# Editing a nanobody against a glutaredoxin domain

The target is a glutaredoxin domain-containing protein from Pentapetalae.

Target sequence: MERISEMVSDNPVVIFSKSSCWVSHSIKSLLYGLGANLTVYDLDLITGGYEIEQALRPLGHSPTVPAVFIGGDFAGGAKEIVTLHVNGSLISKL

Starting nanobody, numbered sequentially like the target: QVQLVESGGGVVQTGDSLMLSCTVSGHIRKIDAGGWFRQTPRKQREFVAAIFEIGDAQIYGNSVKGRFTVSRDNAKNMVYLRMNSLKPEDTAVYFCAVEADVYTPSGGVPPENYWGQGTQVTVSS

Co-folded model of the target and the binder:
């Protein structure tokens, strides 16, 4: 909990992902293409990644990764980010 | 249970078009997202394109934007990649991927990720 707050507060845009997740790769590509200053945490590759994944589950998105934070606030998982993009709202949040 | 089979690959010339198809078979409830990746022997698998059920939203890798179009046919459980203005740099094994729900007795299962085995595309100079 405290670790996630530090990770997302220190960086403008944060994505929690897994290196094995193809949907996470597509969301990263979208965010990079819109010019986001994106910080990537691959939970399958970092120490404590399992604990972080468990802490993300209560946010209510499915699947748990990817999970995107913008300006320290939870912006959503893949479905929510795609919805923001389709609505034209994603770029204004970056 | 769930199987993805790519088709439509082959050898073409610079400037040609190709259409790849991805057939998804098995006990599928729905496909939430479909995508295409490509790989050469010496590089990591590169993201090419994705299409999401939500809004038919399409996402493209920078190197293919404007030349490739991803699409789907949910009634047939198909995902497609139309590749126009092909270049030698597009030569790769192309893989489709989907995120899909399968039927379960209890429901409530998160979508799963599935990959195809790949189809070769070769673009000659």
């Amino acid at each position: 909990m405290e670790r996630i707050s530090e990770m997302v507060s220190d960086n403008p845009v944060v994505i929690f992902s897994k290196s094995s997740c193809w949907v996470s790769h597509s969301i990263k590509s979208l965010l990079y293409g819109l010019g986001a200053n994106l910080t990537v945490y691959d939970l399958d590759l970092i120490t404590g990644g399992y604990e972080i994944e468990q802490a993300l589950r209560p946010l209510g998105h499915s699947p748990t990764v990817p999970a995107v934070f913008i300006g320290g606030d939870f912006a959503g998982g893949a479905k929510e980010i795609v919805t923001l993009h389709v609505n034209g709202s994603l770029i204004s949040k970056l | 249970q769930v199987q993805l089979v790519e088709s439509g690959g082959g050898v073409v010339q610079t400037g040609d078009s190709l259409m790849l198809s991805c057939t998804v078979s098995g006990h599928i409830r729905k496909i939430d997202a479909g995508g295409w990746f490509r790989q050469t022997p010496r590089k990591q698998r590169e993201f090419v394109a994705a299409i999401f059920e939500i809004g038919d939203a399409q996402i493209y890798g920078n190197s293919v934007k404007g030349r490739f179009t991803v699409s789907r046919d949910n009634a047939k459980n198909m995902v497609y990649l139309r590749m126009n203005s092909l270049k030698p740099e597009d030569t790769a094994v192309y893989f489709c991927a989907v995120e899909a729900d399968v039927y379960t007795p209890s429901g409530g299962v998160p979508p799963e990720n599935y990959w195809g085995q790949g189809t070769q595309v070769t673009v000659s100079s």

Every structure and outcome here is a model's prediction, and none has been tested by experiment.

## D to N at position 32, F to H at 52, I to F at 54

We begin with one edit in CDR1 and two in CDR2, and the design ranks worse than its parent, the starting nanobody. H52 gains a hydrogen bond to target S26 but gives up the contact with V23. F54 keeps target K79 and loses V82, while N32 drops a faint contact with K79. The new bond may not repay the lost hydrophobic packing.

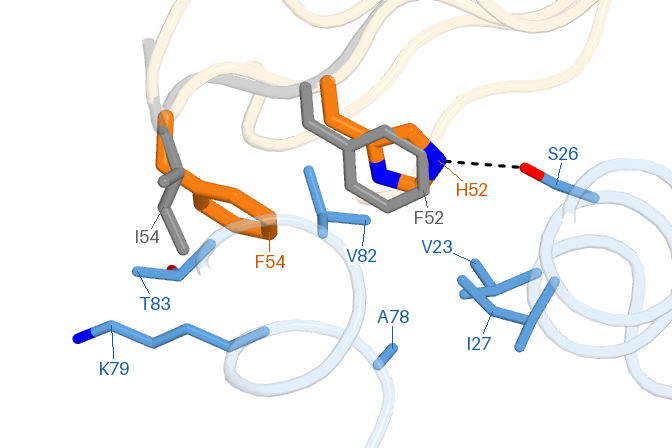
I to F at 54 and F to H at 52 near target V23, S26, K79 and V82, with old side chains gray, new ones orange and target residues blue. Only one of the repeated predictions is pictured each time, with dashes for its possible hydrogen bonds; only those that persist from model to model count as bonds in the text.

## G to T at position 35, A to Y at 50, E to D at 99

This step edits all three CDRs, and the calculation strongly disfavors it. In the parent, G35 and A50 just graze target W22, and E99 rests against target V23. Now the model cannot place the binder reliably. Larger side chains may crowd the tryptophan, but we have no trustworthy structure to check.

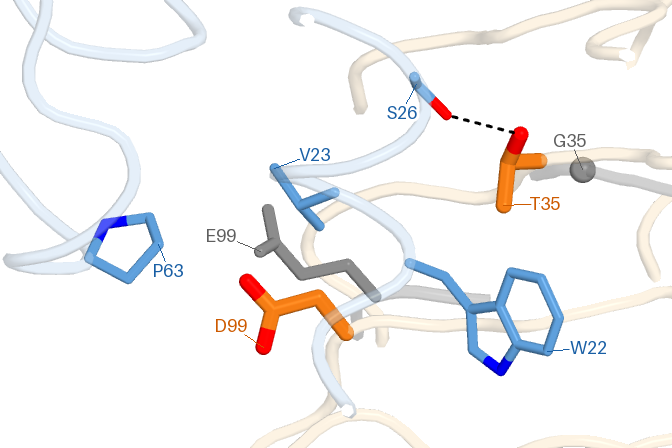
E to D at 99 and G to T at 35, with target W22, V23, S26 and P63.

## G to A at position 34, A to L at 50

Next we enlarge a residue each in CDR1 and CDR2, and predicted affinity falls sharply. Both original residues lie at the edge of target W22, with A50 also near target S26. Again no reliable binding mode emerges, so crowding remains only a guess.

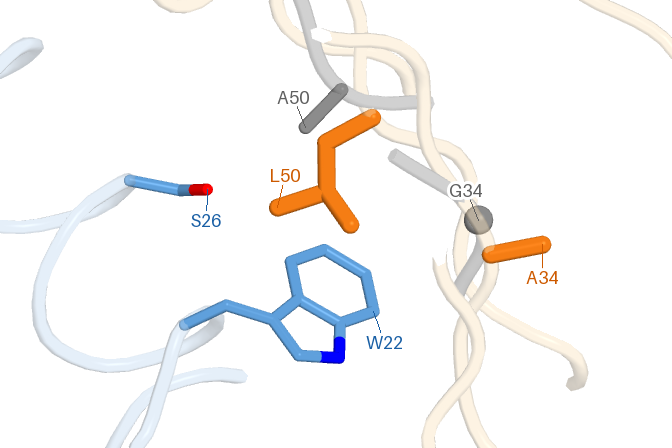
A to L at 50 and G to A at 34, with target W22 and S26.

## F to S at position 52, N to W at 113

Here a CDR2 residue shrinks and a CDR3 residue grows, and the design ranks far worse. F52 had covered target V23 and V82, while N113 lay against target W22 and hydrogen-bonded to it. The complex is now too uncertain to read. Serine offers little hydrophobic cover and tryptophan may not fit, so either could be responsible.

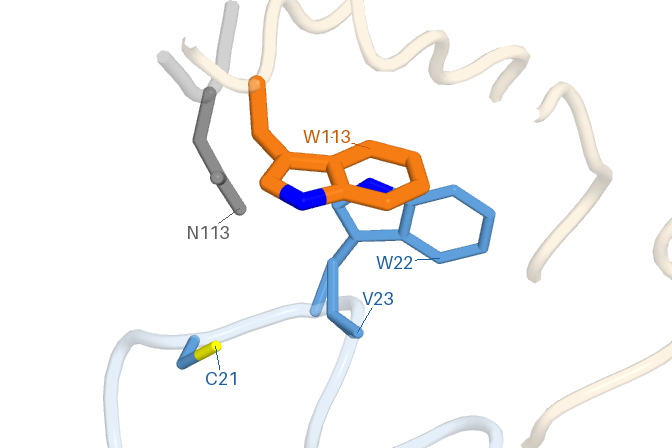
N to W at 113, with target C21, W22 and V23.

## A to L at position 50, A to G at 97

Leucine at 50, this time paired with glycine in CDR3, is disfavored by the calculation. L50 does find a place against target V23 and S26, so leucine here does not always prevent docking. But G97 loses the contact that alanine made with target W22, and removing that methyl group plausibly leaves a gap beside the ring.

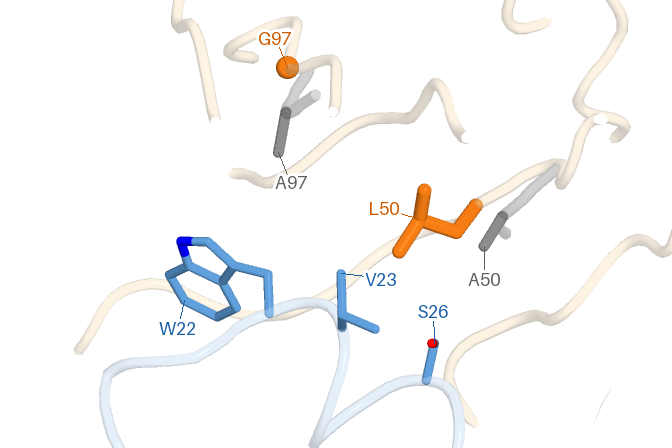
A to L at 50 and A to G at 97, with target W22, V23 and S26.

## A to T at position 57, I to L at 59, V to T at 98

With two edits in CDR2 and one in CDR3, predicted affinity falls. T57 sits more firmly on target V82 and V86, L59 keeps target L30, and T98 preserves the backbone hydrogen bond to target W22. Binder I54 slips off V82, while binder E99 reaches W22. These mixed changes do not clearly explain the loss.

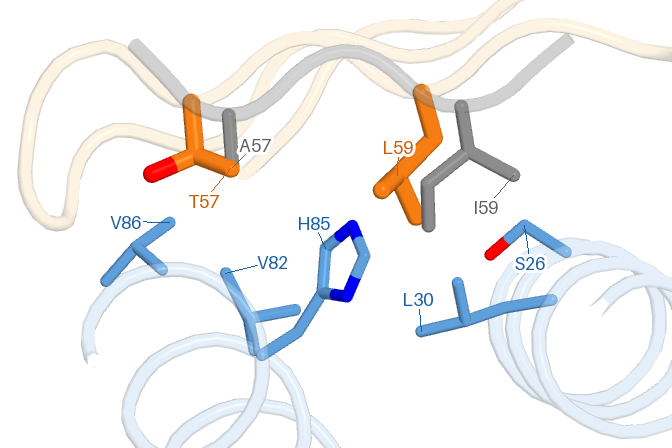
I to L at 59 and A to T at 57, with target L30, V82, H85 and V86.

## A to L at position 97, E to D at 99

Both edits lie in CDR3, and the ranking is essentially unchanged. L97 stays against target W22, and D99 touches it as well as V23. Binder N113 gains a hydrogen bond to the backbone of target S20, but framework W115 loses W22. It looks like an even trade, so we keep the parent.

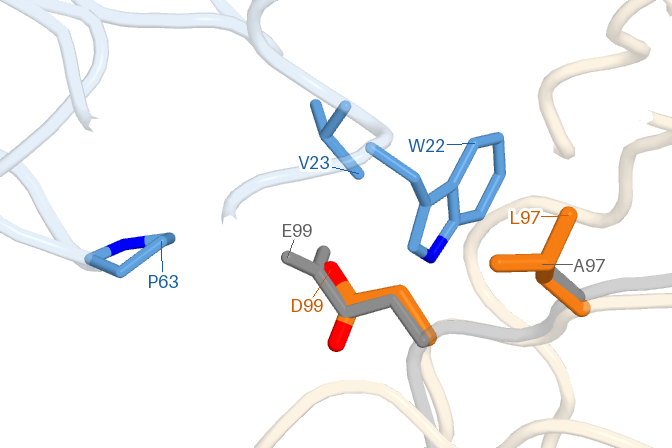
E to D at 99 and A to L at 97, with target W22, V23 and P63.

## G to A at position 34, F to W at 52, P to E at 111

These edits, one in each CDR, leave predicted affinity about level. W52 keeps target V23 and V82 and extends to A78. A34 still only skims target W22, and E111 brushes target S62. A larger ring at 52 can apparently be accommodated, but the added contact brings no net gain, and the parent stays.

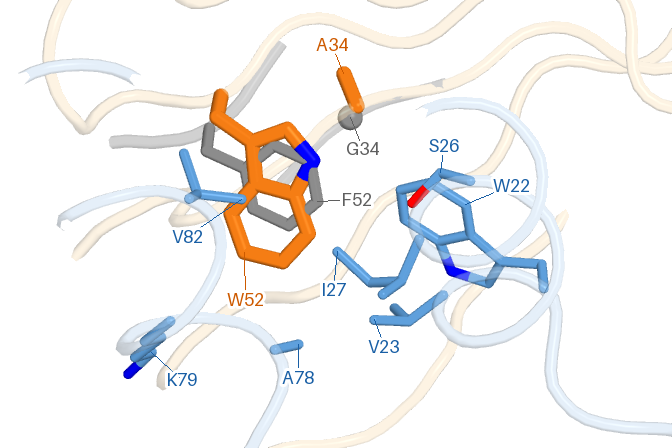
F to W at 52 and G to A at 34, with target W22, V23, A78 and V82.

## F to Y at position 52, A to V at 97

Now we add a hydroxyl in CDR2 and a little bulk in CDR3, and the calculation favors the pair. Y52 leaves target V23 but holds V82 and hydrogen-bonds to S26, while V97 nestles against target W22. Histidine also reached S26 in a design that ranked worse, so that bond is no guarantee. Tyrosine may suit this mixed polar and greasy patch by reaching the serine with a larger ring. Both edits carry forward into the new parent.

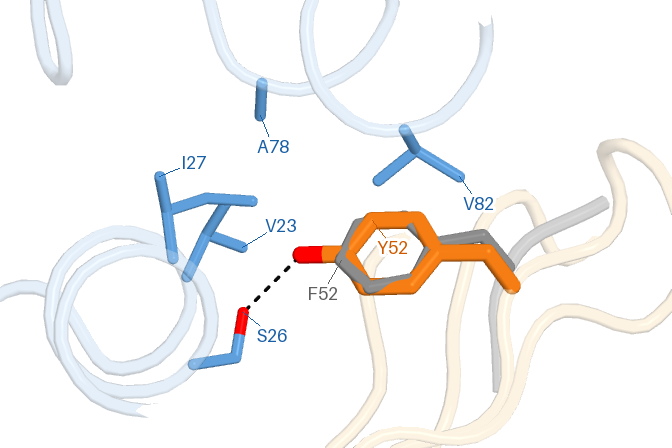
F to Y at 52, with target V23, S26 and V82.

## Y to I at position 52, V to W at 98

We remove a ring from CDR2 and add one to CDR3, and the design ranks far worse. I52 still meets target V82 but cannot hydrogen-bond to S26. W98 keeps its backbone bond to target W22, yet the binder shifts, and its N113 loses a hydrogen bond to W22 while its W115 loses contact. Either edit could be unsettling the fit.

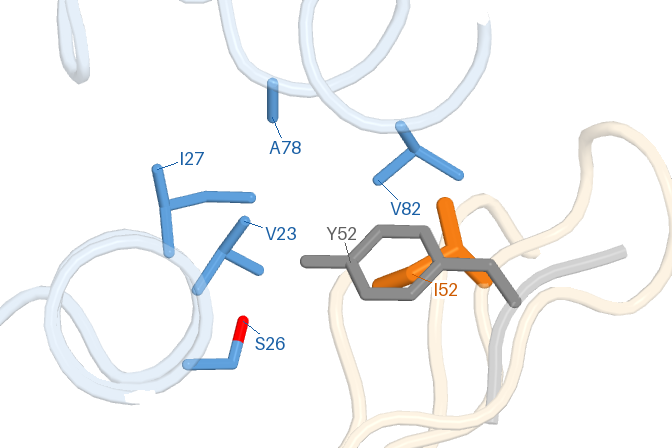
Y to I at 52, with target V23, S26 and V82.

## R to Y at position 29, V to A at 97

This step edits CDR1 and restores alanine in CDR3, and predicted affinity falls. Neither arginine nor tyrosine at 29 makes lasting contact with the target, which points toward position 97. Alanine still touches target W22, but valine probably fills the space better. An indirect effect of Y29 remains possible.

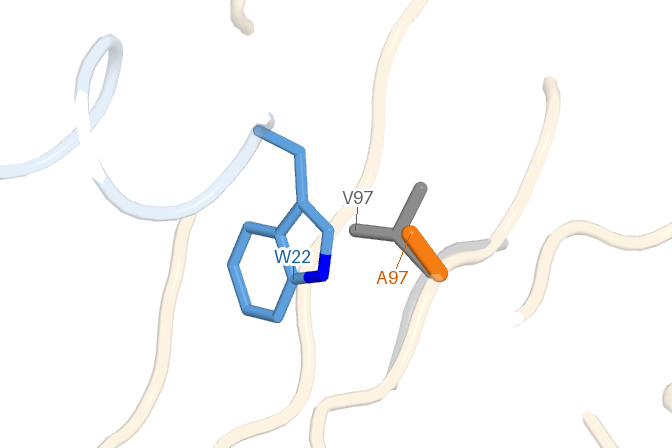
V to A at 97, with target W22.

## G to F at position 34, A to L at 57, D to E at 101

We enlarge one residue in each CDR, and predicted affinity rises. L57 now lies against target V82 and H85, where alanine hardly reached the helix. E101, a carbon longer than aspartate, forms a salt bridge with target K79, although binder K30 also comes near that like charge. F34 only grazes target W22. Binder E99 and P111 gain target P63, and binder N113 loses its hydrogen bond to W22. The longer reach at 57 and 101 is a plausible explanation, and all three edits enter the new parent.

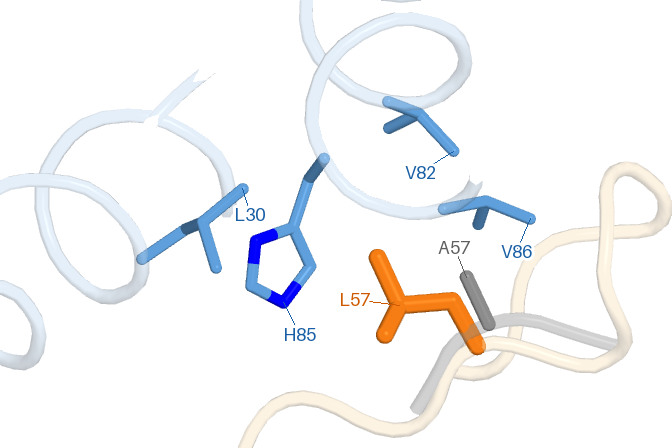
A to L at 57, with target L30, V82, H85 and V86.

## F to G at position 34, V to A at 97, P to G at 105

Trimming these side chains in CDR1 and CDR3 is disfavored by the calculation. G34 stays marginal to target W22, A97 still touches it, and position 105 remains off the interface. Binder N113 recovers its hydrogen bond, but binder E99 and P111 lose target P63. Alanine at 97 again accompanies a loss, though G105 could also loosen the loop.

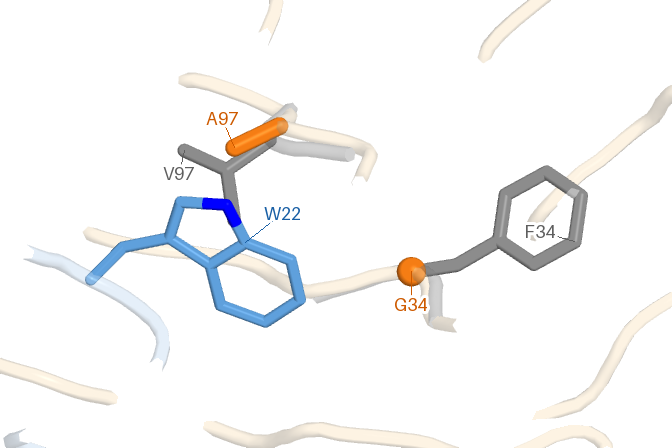
V to A at 97 and F to G at 34, with target W22.

## F to G at position 34, P to E at 110

Glycine returns at 34, now with an edit in CDR3, and the design ranks better. Binder N113 regains its hydrogen bond to target W22, as in the previous step, suggesting that F34 interfered with it. Binder V98 loses its backbone bond to W22, and E110 gives up proline's faint contact with target S62. The contacts do not settle which edit helps, and both carry forward into the new parent.

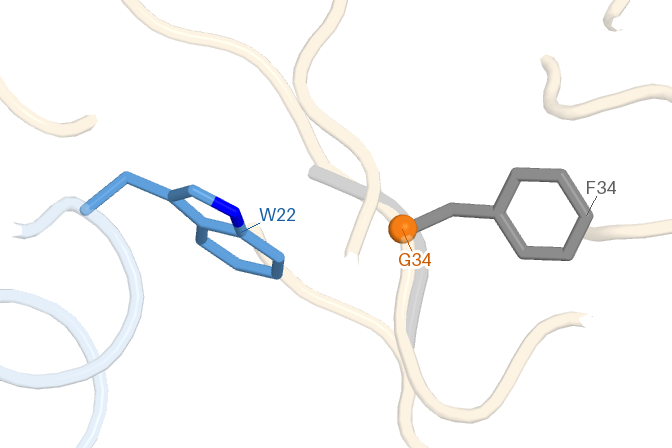
F to G at 34, with target W22.

## L to D at position 57, V to I at 98

With a charge in CDR2 and extra bulk in CDR3, predicted affinity drops steeply. D57 trades target H85 for V86 and stays on V82, putting a carboxylate against two valines, probably at a cost in lost hydration. Binder D32 loses its salt bridge with target K79, and binder I54 leaves V82. I98 restores the backbone bond to target W22 without rescuing the design.

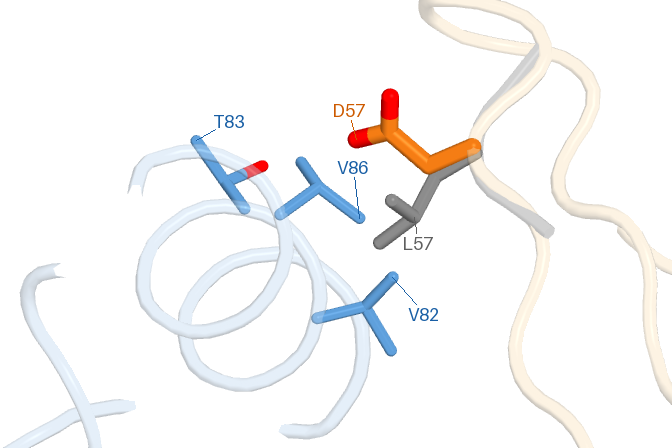
L to D at 57, with the old binder laid onto the new pose near target V82, T83 and V86.

## I to V at position 54, P to N at 111

This pair, in CDR2 and CDR3, ranks worse than the parent. The shorter V54 keeps target V82 and picks up V86 but loses K79. Proline had fitted against the target loop at S62 and P63, which N111 only brushes. Both edits may thin out useful packing.

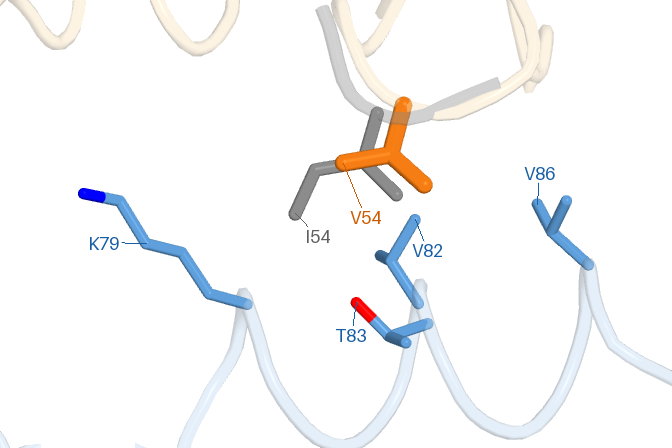
I to V at 54, with target K79, V82, T83 and V86.

## Y to W at position 52, V to L at 109, P to E at 111

The calculation disfavors this combination of CDR2 and CDR3 edits. W52 spreads across target V23, A78, K79 and V82 but loses the hydrogen bond to S26. E111 leaves target S62 and P63 for a salt bridge with K79, and position 109 stays off the interface. W52 and E111 were tolerated earlier, but here they displace interactions the starting design lacked, which may explain the difference.

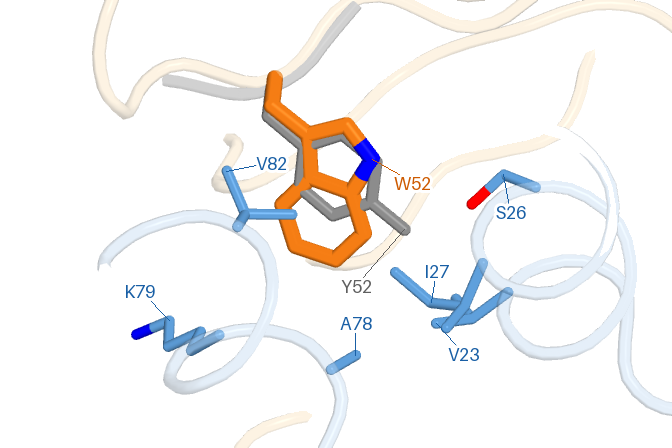
Y to W at 52, with target V23, S26, A78, K79 and V82.

## The design and its interface

The best design is our last parent, carrying Y52, L57, V97, E101 and E110. It ranks far better than the start, and the model is confident in its interface.

Final sequence: QVQLVESGGGVVQTGDSLMLSCTVSGHIRKIDAGGWFRQTPRKQREFVAAIYEIGDLQIYGNSVKGRFTVSRDNAKNMVYLRMNSLKPEDTAVYFCVVEAEVYTPSGGVEPENYWGQGTQVTVSS

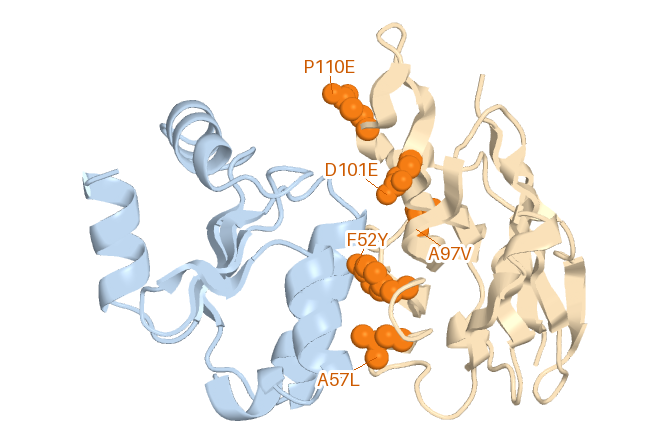
The whole final complex, with the target pale blue, the binder pale orange and side chains that differ from the start as orange spheres.

So what do the predictions favor against this target? First comes a snug enclosure for target W22, built from binder A33, F37, V97, N113 and W115. Valine appears to suit 97 better than alanine, and asparagine at 113 supplies a hydrogen bond. Every design that enlarges A50 or replaces V98 ranks worse, though always alongside other edits.

Along the target helices, the predictions favor tyrosine at binder position 52, spanning target S26 and V82, with aliphatic side chains at 54, 57 and 59. Binder I54 and L57 cover target V82, while binder I59 and F47 cover target S26 and S29. Designs that lose the ring at 52 or put aspartate at 57 fare especially poorly.

Finally, the favored design meets target K79 with acidic side chains at 32 and 101, and keeps proline at 111 against target S62 and P63. Avoid trading these interactions away just to add new ones, since extra contacts alone do not reliably raise predicted affinity.